Interviewer: The target is the phage gp6-like head-tail connector protein from Comamonas.

Target sequence: MIAQYLGDEPLTLAEVKLQCRVDGEEEDAYFEGVLIPAARALAEEVSGSAIRKGRYIEQASDAGHSVLACGGVIEVESVTVNGDAVPFVVAQSGRRTLVQASGFVGKAAQITYTAGIDITTHAGVRAWMLLVVAWLYANRELMGQREGAKAPPHISVALLSSINVQPGF

Starting binder: MSKKEEALELAEEILEYFLENKDKGGEIGIIAFVVDGKRWNLILDFEKEKVFISRKDSSKIDEYDLEKLDNKEIMKLFRKLVKKDN

Designer: Nothing here is measured; all structures and effects on binding are computed predictions.

Interviewer: Judge the binder replacement K3D: does binding drop?

Designer: Yes, predicted binding drops sharply. K3, in the first helix, rests against target F104. With aspartate, no reliable complex emerges; perhaps the short acidic side chain cannot stand in for lysine's long carbon stem.

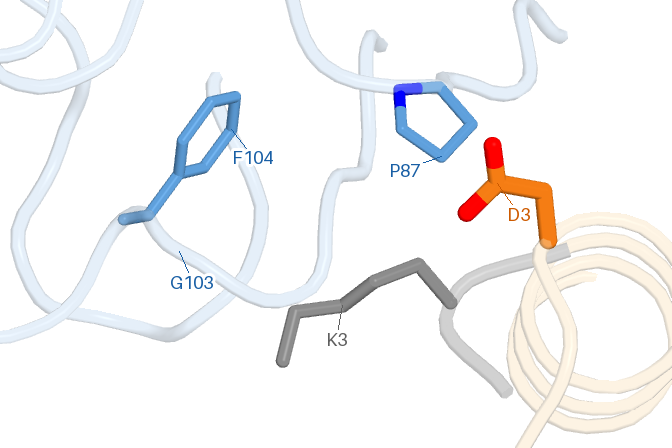
K3D, with the old side chain gray, the new one orange, and target P87, G103 and F104 blue. In every panel, a dashed line is a polar contact in that particular model; a bond that most other predictions lack is treated as absent in the text.

Interviewer: Would L10V with R39W leave binding unaffected?

Designer: No, it is predicted to fall steeply. Helical L10 touches target V89, Q100 and S102, while R39, on the second strand, forms a salt bridge with target E75 and hydrogen-bonds to the backbone of target V76. This candidate cannot be placed with confidence. Losing the charge pair may matter, but the replacements are not separated.

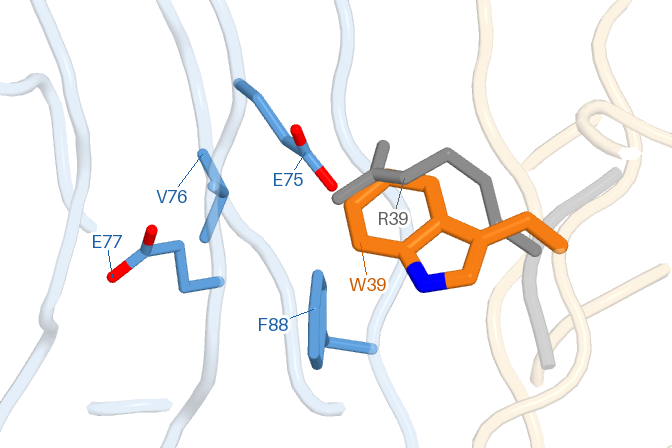
R39W beside target E75, V76, E77 and F88.

Interviewer: Is F33V likely to hurt the interaction?

Designer: No, it is expected to help greatly, and this candidate becomes the reference. Both side chains, on the binder's first strand, only graze target F88 and V89, so the contacts don't explain the gain.

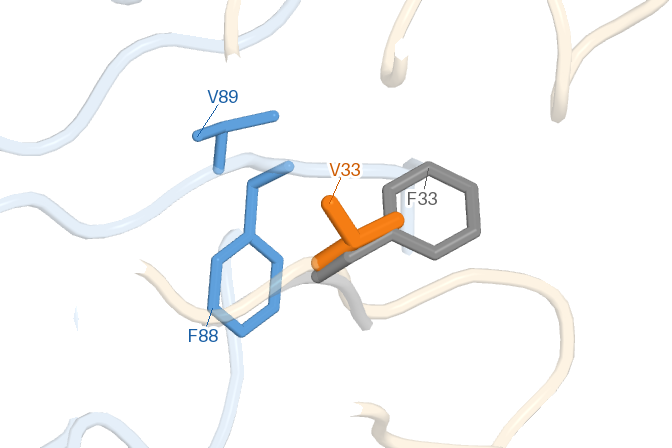
F33V near target F88 and V89.

Interviewer: Would ordering R39H give me a better binder?

Designer: No, a worse one in the predictions. Histidine hardly reaches target E75, V76 and E77. Shorter and mostly neutral, it loses arginine's salt bridge and hydrogen bond, which probably outweighs some added packing elsewhere.

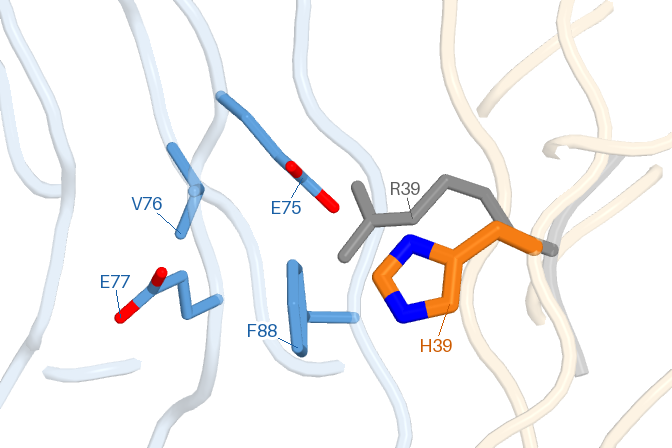
R39H with target E75, V76, E77 and F88.

Interviewer: My colleague thinks E6D with K56L binds more poorly than the reference. Is that so?

Designer: Yes, modelled binding is far poorer. Binder position 6 only skims target S102 either way, but leucine at loop position 56 loses the salt bridge to target E75. That is the likelier cause, though it isn't isolated.

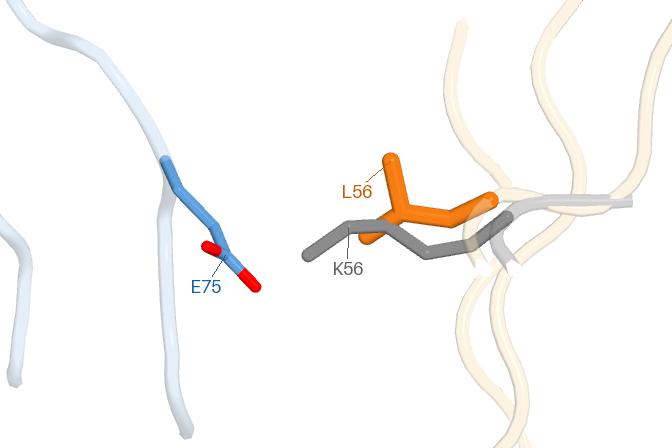
K56L beside target E75.

Interviewer: Does I31W show enhanced affinity over the reference?

Designer: No, predicted affinity is greatly diminished. I31, on the first strand, makes little contact with target V89 and V90. Tryptophan reaches target A91, while binder I14 shifts from there to target V89 and Q100. The bulky ring may be displacing the helix.

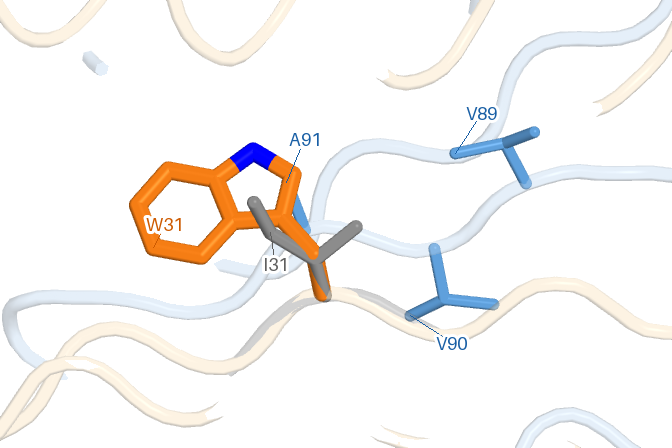
I31W with target V89, V90 and A91.

Interviewer: Judge F18Q with V35L: does binding drop?

Designer: Yes, heavily in the predictions, leaving no dependable bound structure. Helical F18 lies against target S93 and F169, whereas strand residue V35 only brushes target P87. Trading the aromatic ring for a polar amide is a plausible cause, but either replacement could contribute.

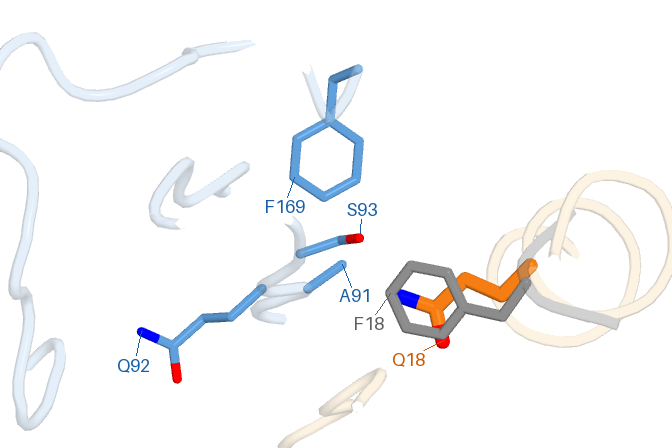
F18Q near target A91, Q92, S93 and F169.

Interviewer: Is it true that A32T would leave binding unaffected?

Designer: No, predicted binding rises, so A32T joins F33V in the reference. The strand keeps its backbone hydrogen bond to target V90. Binder L10 gains contact with target A101, binder I14 with target V89, and binder R39 hydrogen-bonds to target E77's backbone. Threonine favors strands, which may steady the arrangement.

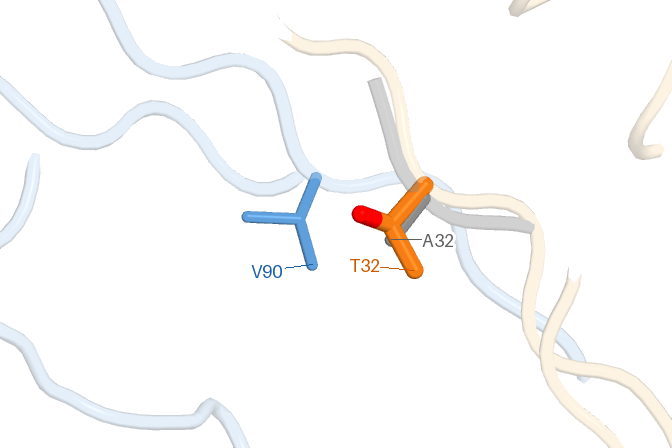
A32T beside target V90.

Interviewer: Are A7M and E67N together likely to hurt?

Designer: Yes, the computed interaction weakens. Helical A7 scarcely meets target V89, while methionine presses against target P87, F88 and V89. Binder V34 loses its backbone hydrogen bond and packing with target F88, suggesting that methionine wedges the strands apart. Loop position 67 has no lasting target contact either way, though its effect isn't separated.

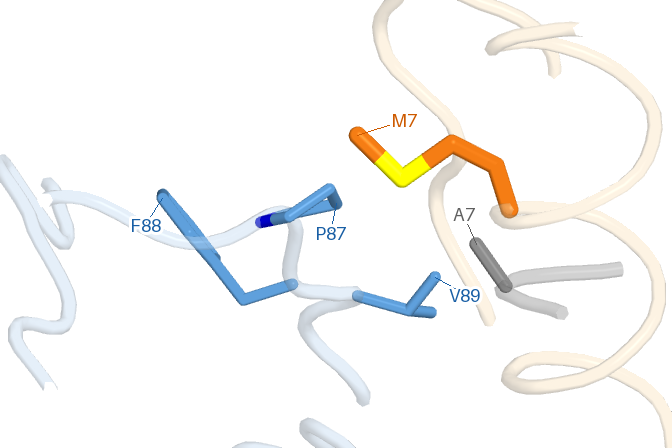
A7M with target P87, F88 and V89.

Interviewer: Would ordering L10V with G29D give me a better binder?

Designer: Yes, it is predicted to be better, and both enter the reference. V10 keeps target V89 and Q100 but releases A101. On the first strand, G29 hardly touches target Q92, whereas aspartate hydrogen-bonds to target S93. Binder V33 also settles against target V89, as binder I14 and V35 shed some packing. Neither replacement earns sole credit, but L10V's presence here makes R39W the stronger suspect in their earlier pairing.

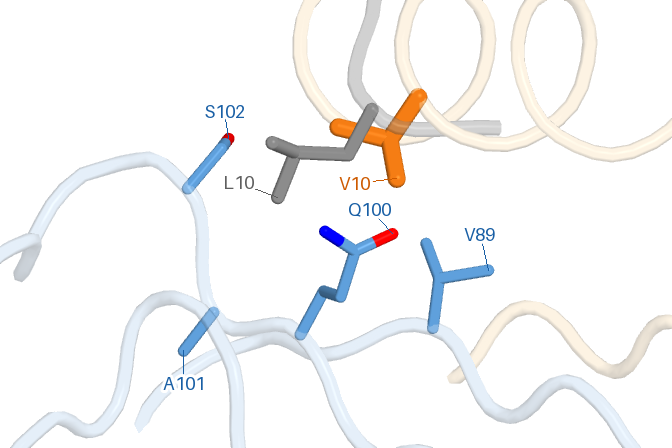
L10V with target V89, Q100, A101 and S102.

Interviewer: My colleague expects I31F to bind more poorly than the reference. Do you agree?

Designer: Yes, predicted binding is much weaker. Unlike isoleucine, phenylalanine leans on target A91, and binder V10, I14 and F18 lose contact with target V89, A91 and S93, respectively. As with tryptophan, a ring here seems to crowd the helix.

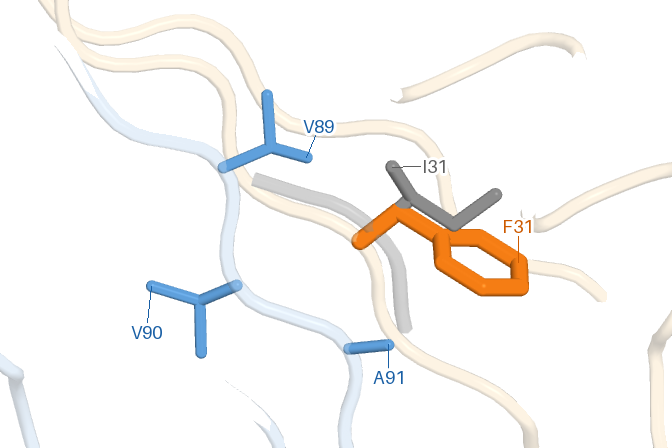
I31F near target V89, V90 and A91.

Interviewer: Does I14F with K56R enhance affinity?

Designer: No, computed affinity is comparable, and the reference stays. F14 keeps target A91 and adds target V89, L98 and Q100, while R56 preserves the salt bridge to target E75. The broader contact brings the pair no evident benefit.

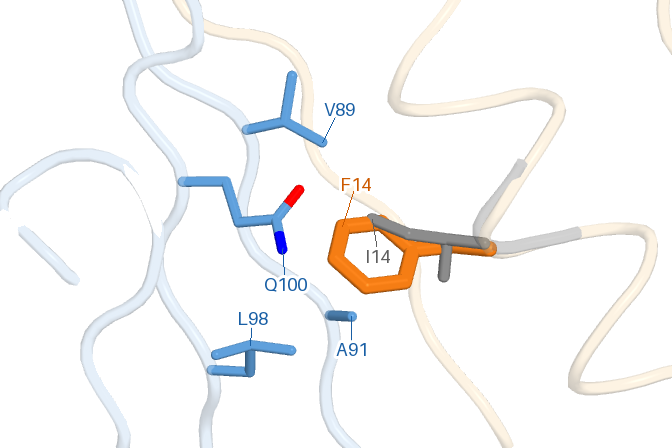
I14F with target V89, A91, L98 and Q100.

Interviewer: Judge E27T: does binding drop?

Designer: No, predicted binding holds steady, and the replacement isn't kept. Neither side chain at this loop position engages the target consistently, which probably explains the indifference.

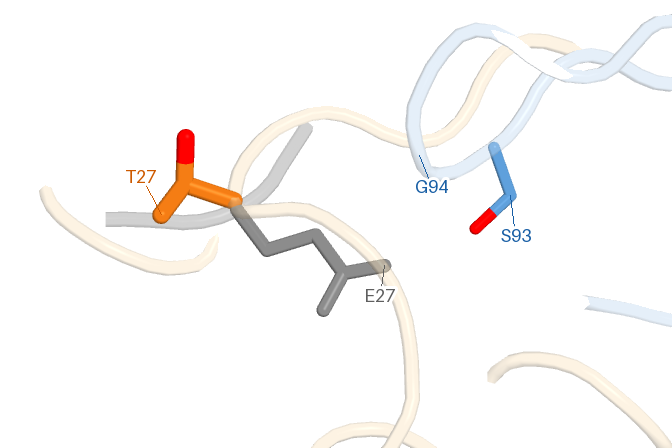
E27T with target S93 and G94.

Interviewer: Would V34L leave binding unaffected?

Designer: No, modelled binding falls sharply. V34 sits against target F88 and shares a backbone hydrogen bond with it; leucine keeps neither interaction. Valine's compact, beta-branched shape may be what holds this part of the strand in place.

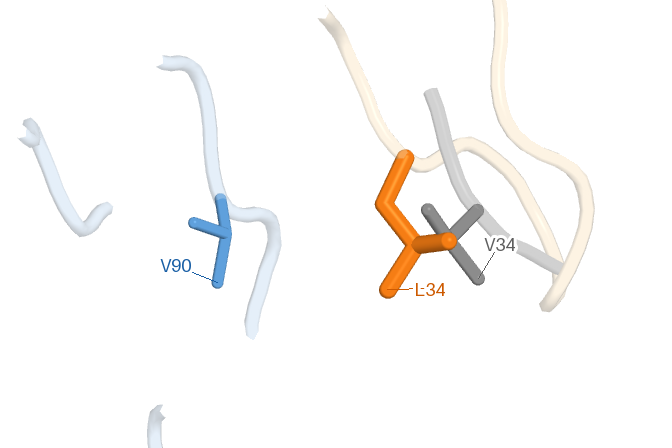
V34L near target V90, with the old binder laid onto the new pose.

Interviewer: Is D29K likely to hurt the interaction?

Designer: No, it is predicted to stay about the same, so the reference keeps D29. Lysine also hydrogen-bonds to target S93 and lies against it. Binder Y17 and K24 gain contacts, while binder V33 loses target V89. The sign of the charge seems unimportant here.

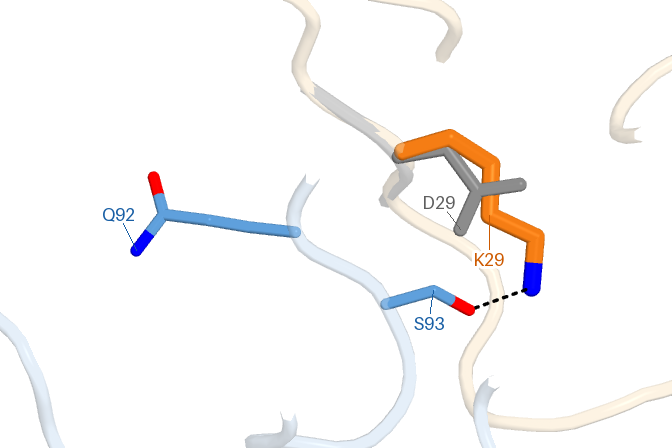
D29K beside target Q92 and S93.

Interviewer: Which candidate is best overall?

Designer: The one carrying L10V, G29D, A32T and F33V. It is predicted to bind far better than the start, with a confidently modelled interface.

Final sequence: MSKKEEALEVAEEILEYFLENKDKGGEIDIITVVVDGKRWNLILDFEKEKVFISRKDSSKIDEYDLEKLDNKEIMKLFRKLVKKDN

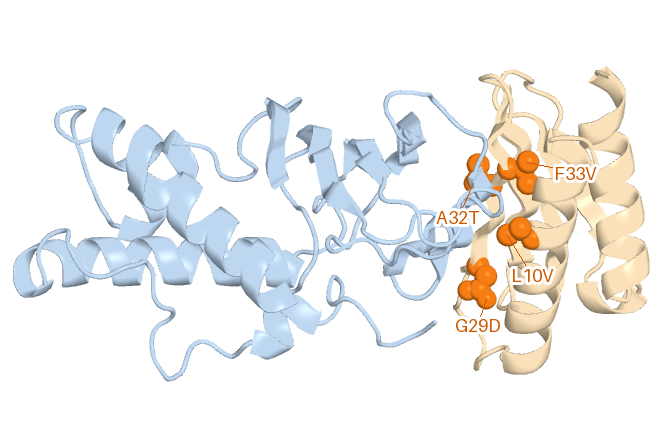
The whole final complex, with the target pale blue, the binder pale orange, and side chains that differ from the start as orange spheres.

Interviewer: What does this target want from a binder?

Designer: The predictions favor a strand paired with the target's own, through backbone hydrogen bonds from binder I30, T32 and V34 to target Q92, V90 and F88. Beta-branched side chains suit this stretch: isoleucine at 31, threonine at 32, and valine at 33 and 34. Binder position 29 can reach target S93 with either aspartate or lysine.

Alongside, they favor a helix laying hydrophobic V10, I14 and F18 over target V89, A91 and F169, with lysine rather than aspartate at binder position 3. Long, positive side chains at binder positions 39 and 56 complement target E75.

They disfavor removing those charges, placing aromatic rings at binder positions 31 or 33, using leucine at 34, and probably adding bulk at 7. Extra contact appears to be a poor trade when it disturbs the strand pairing or the seating of the helix.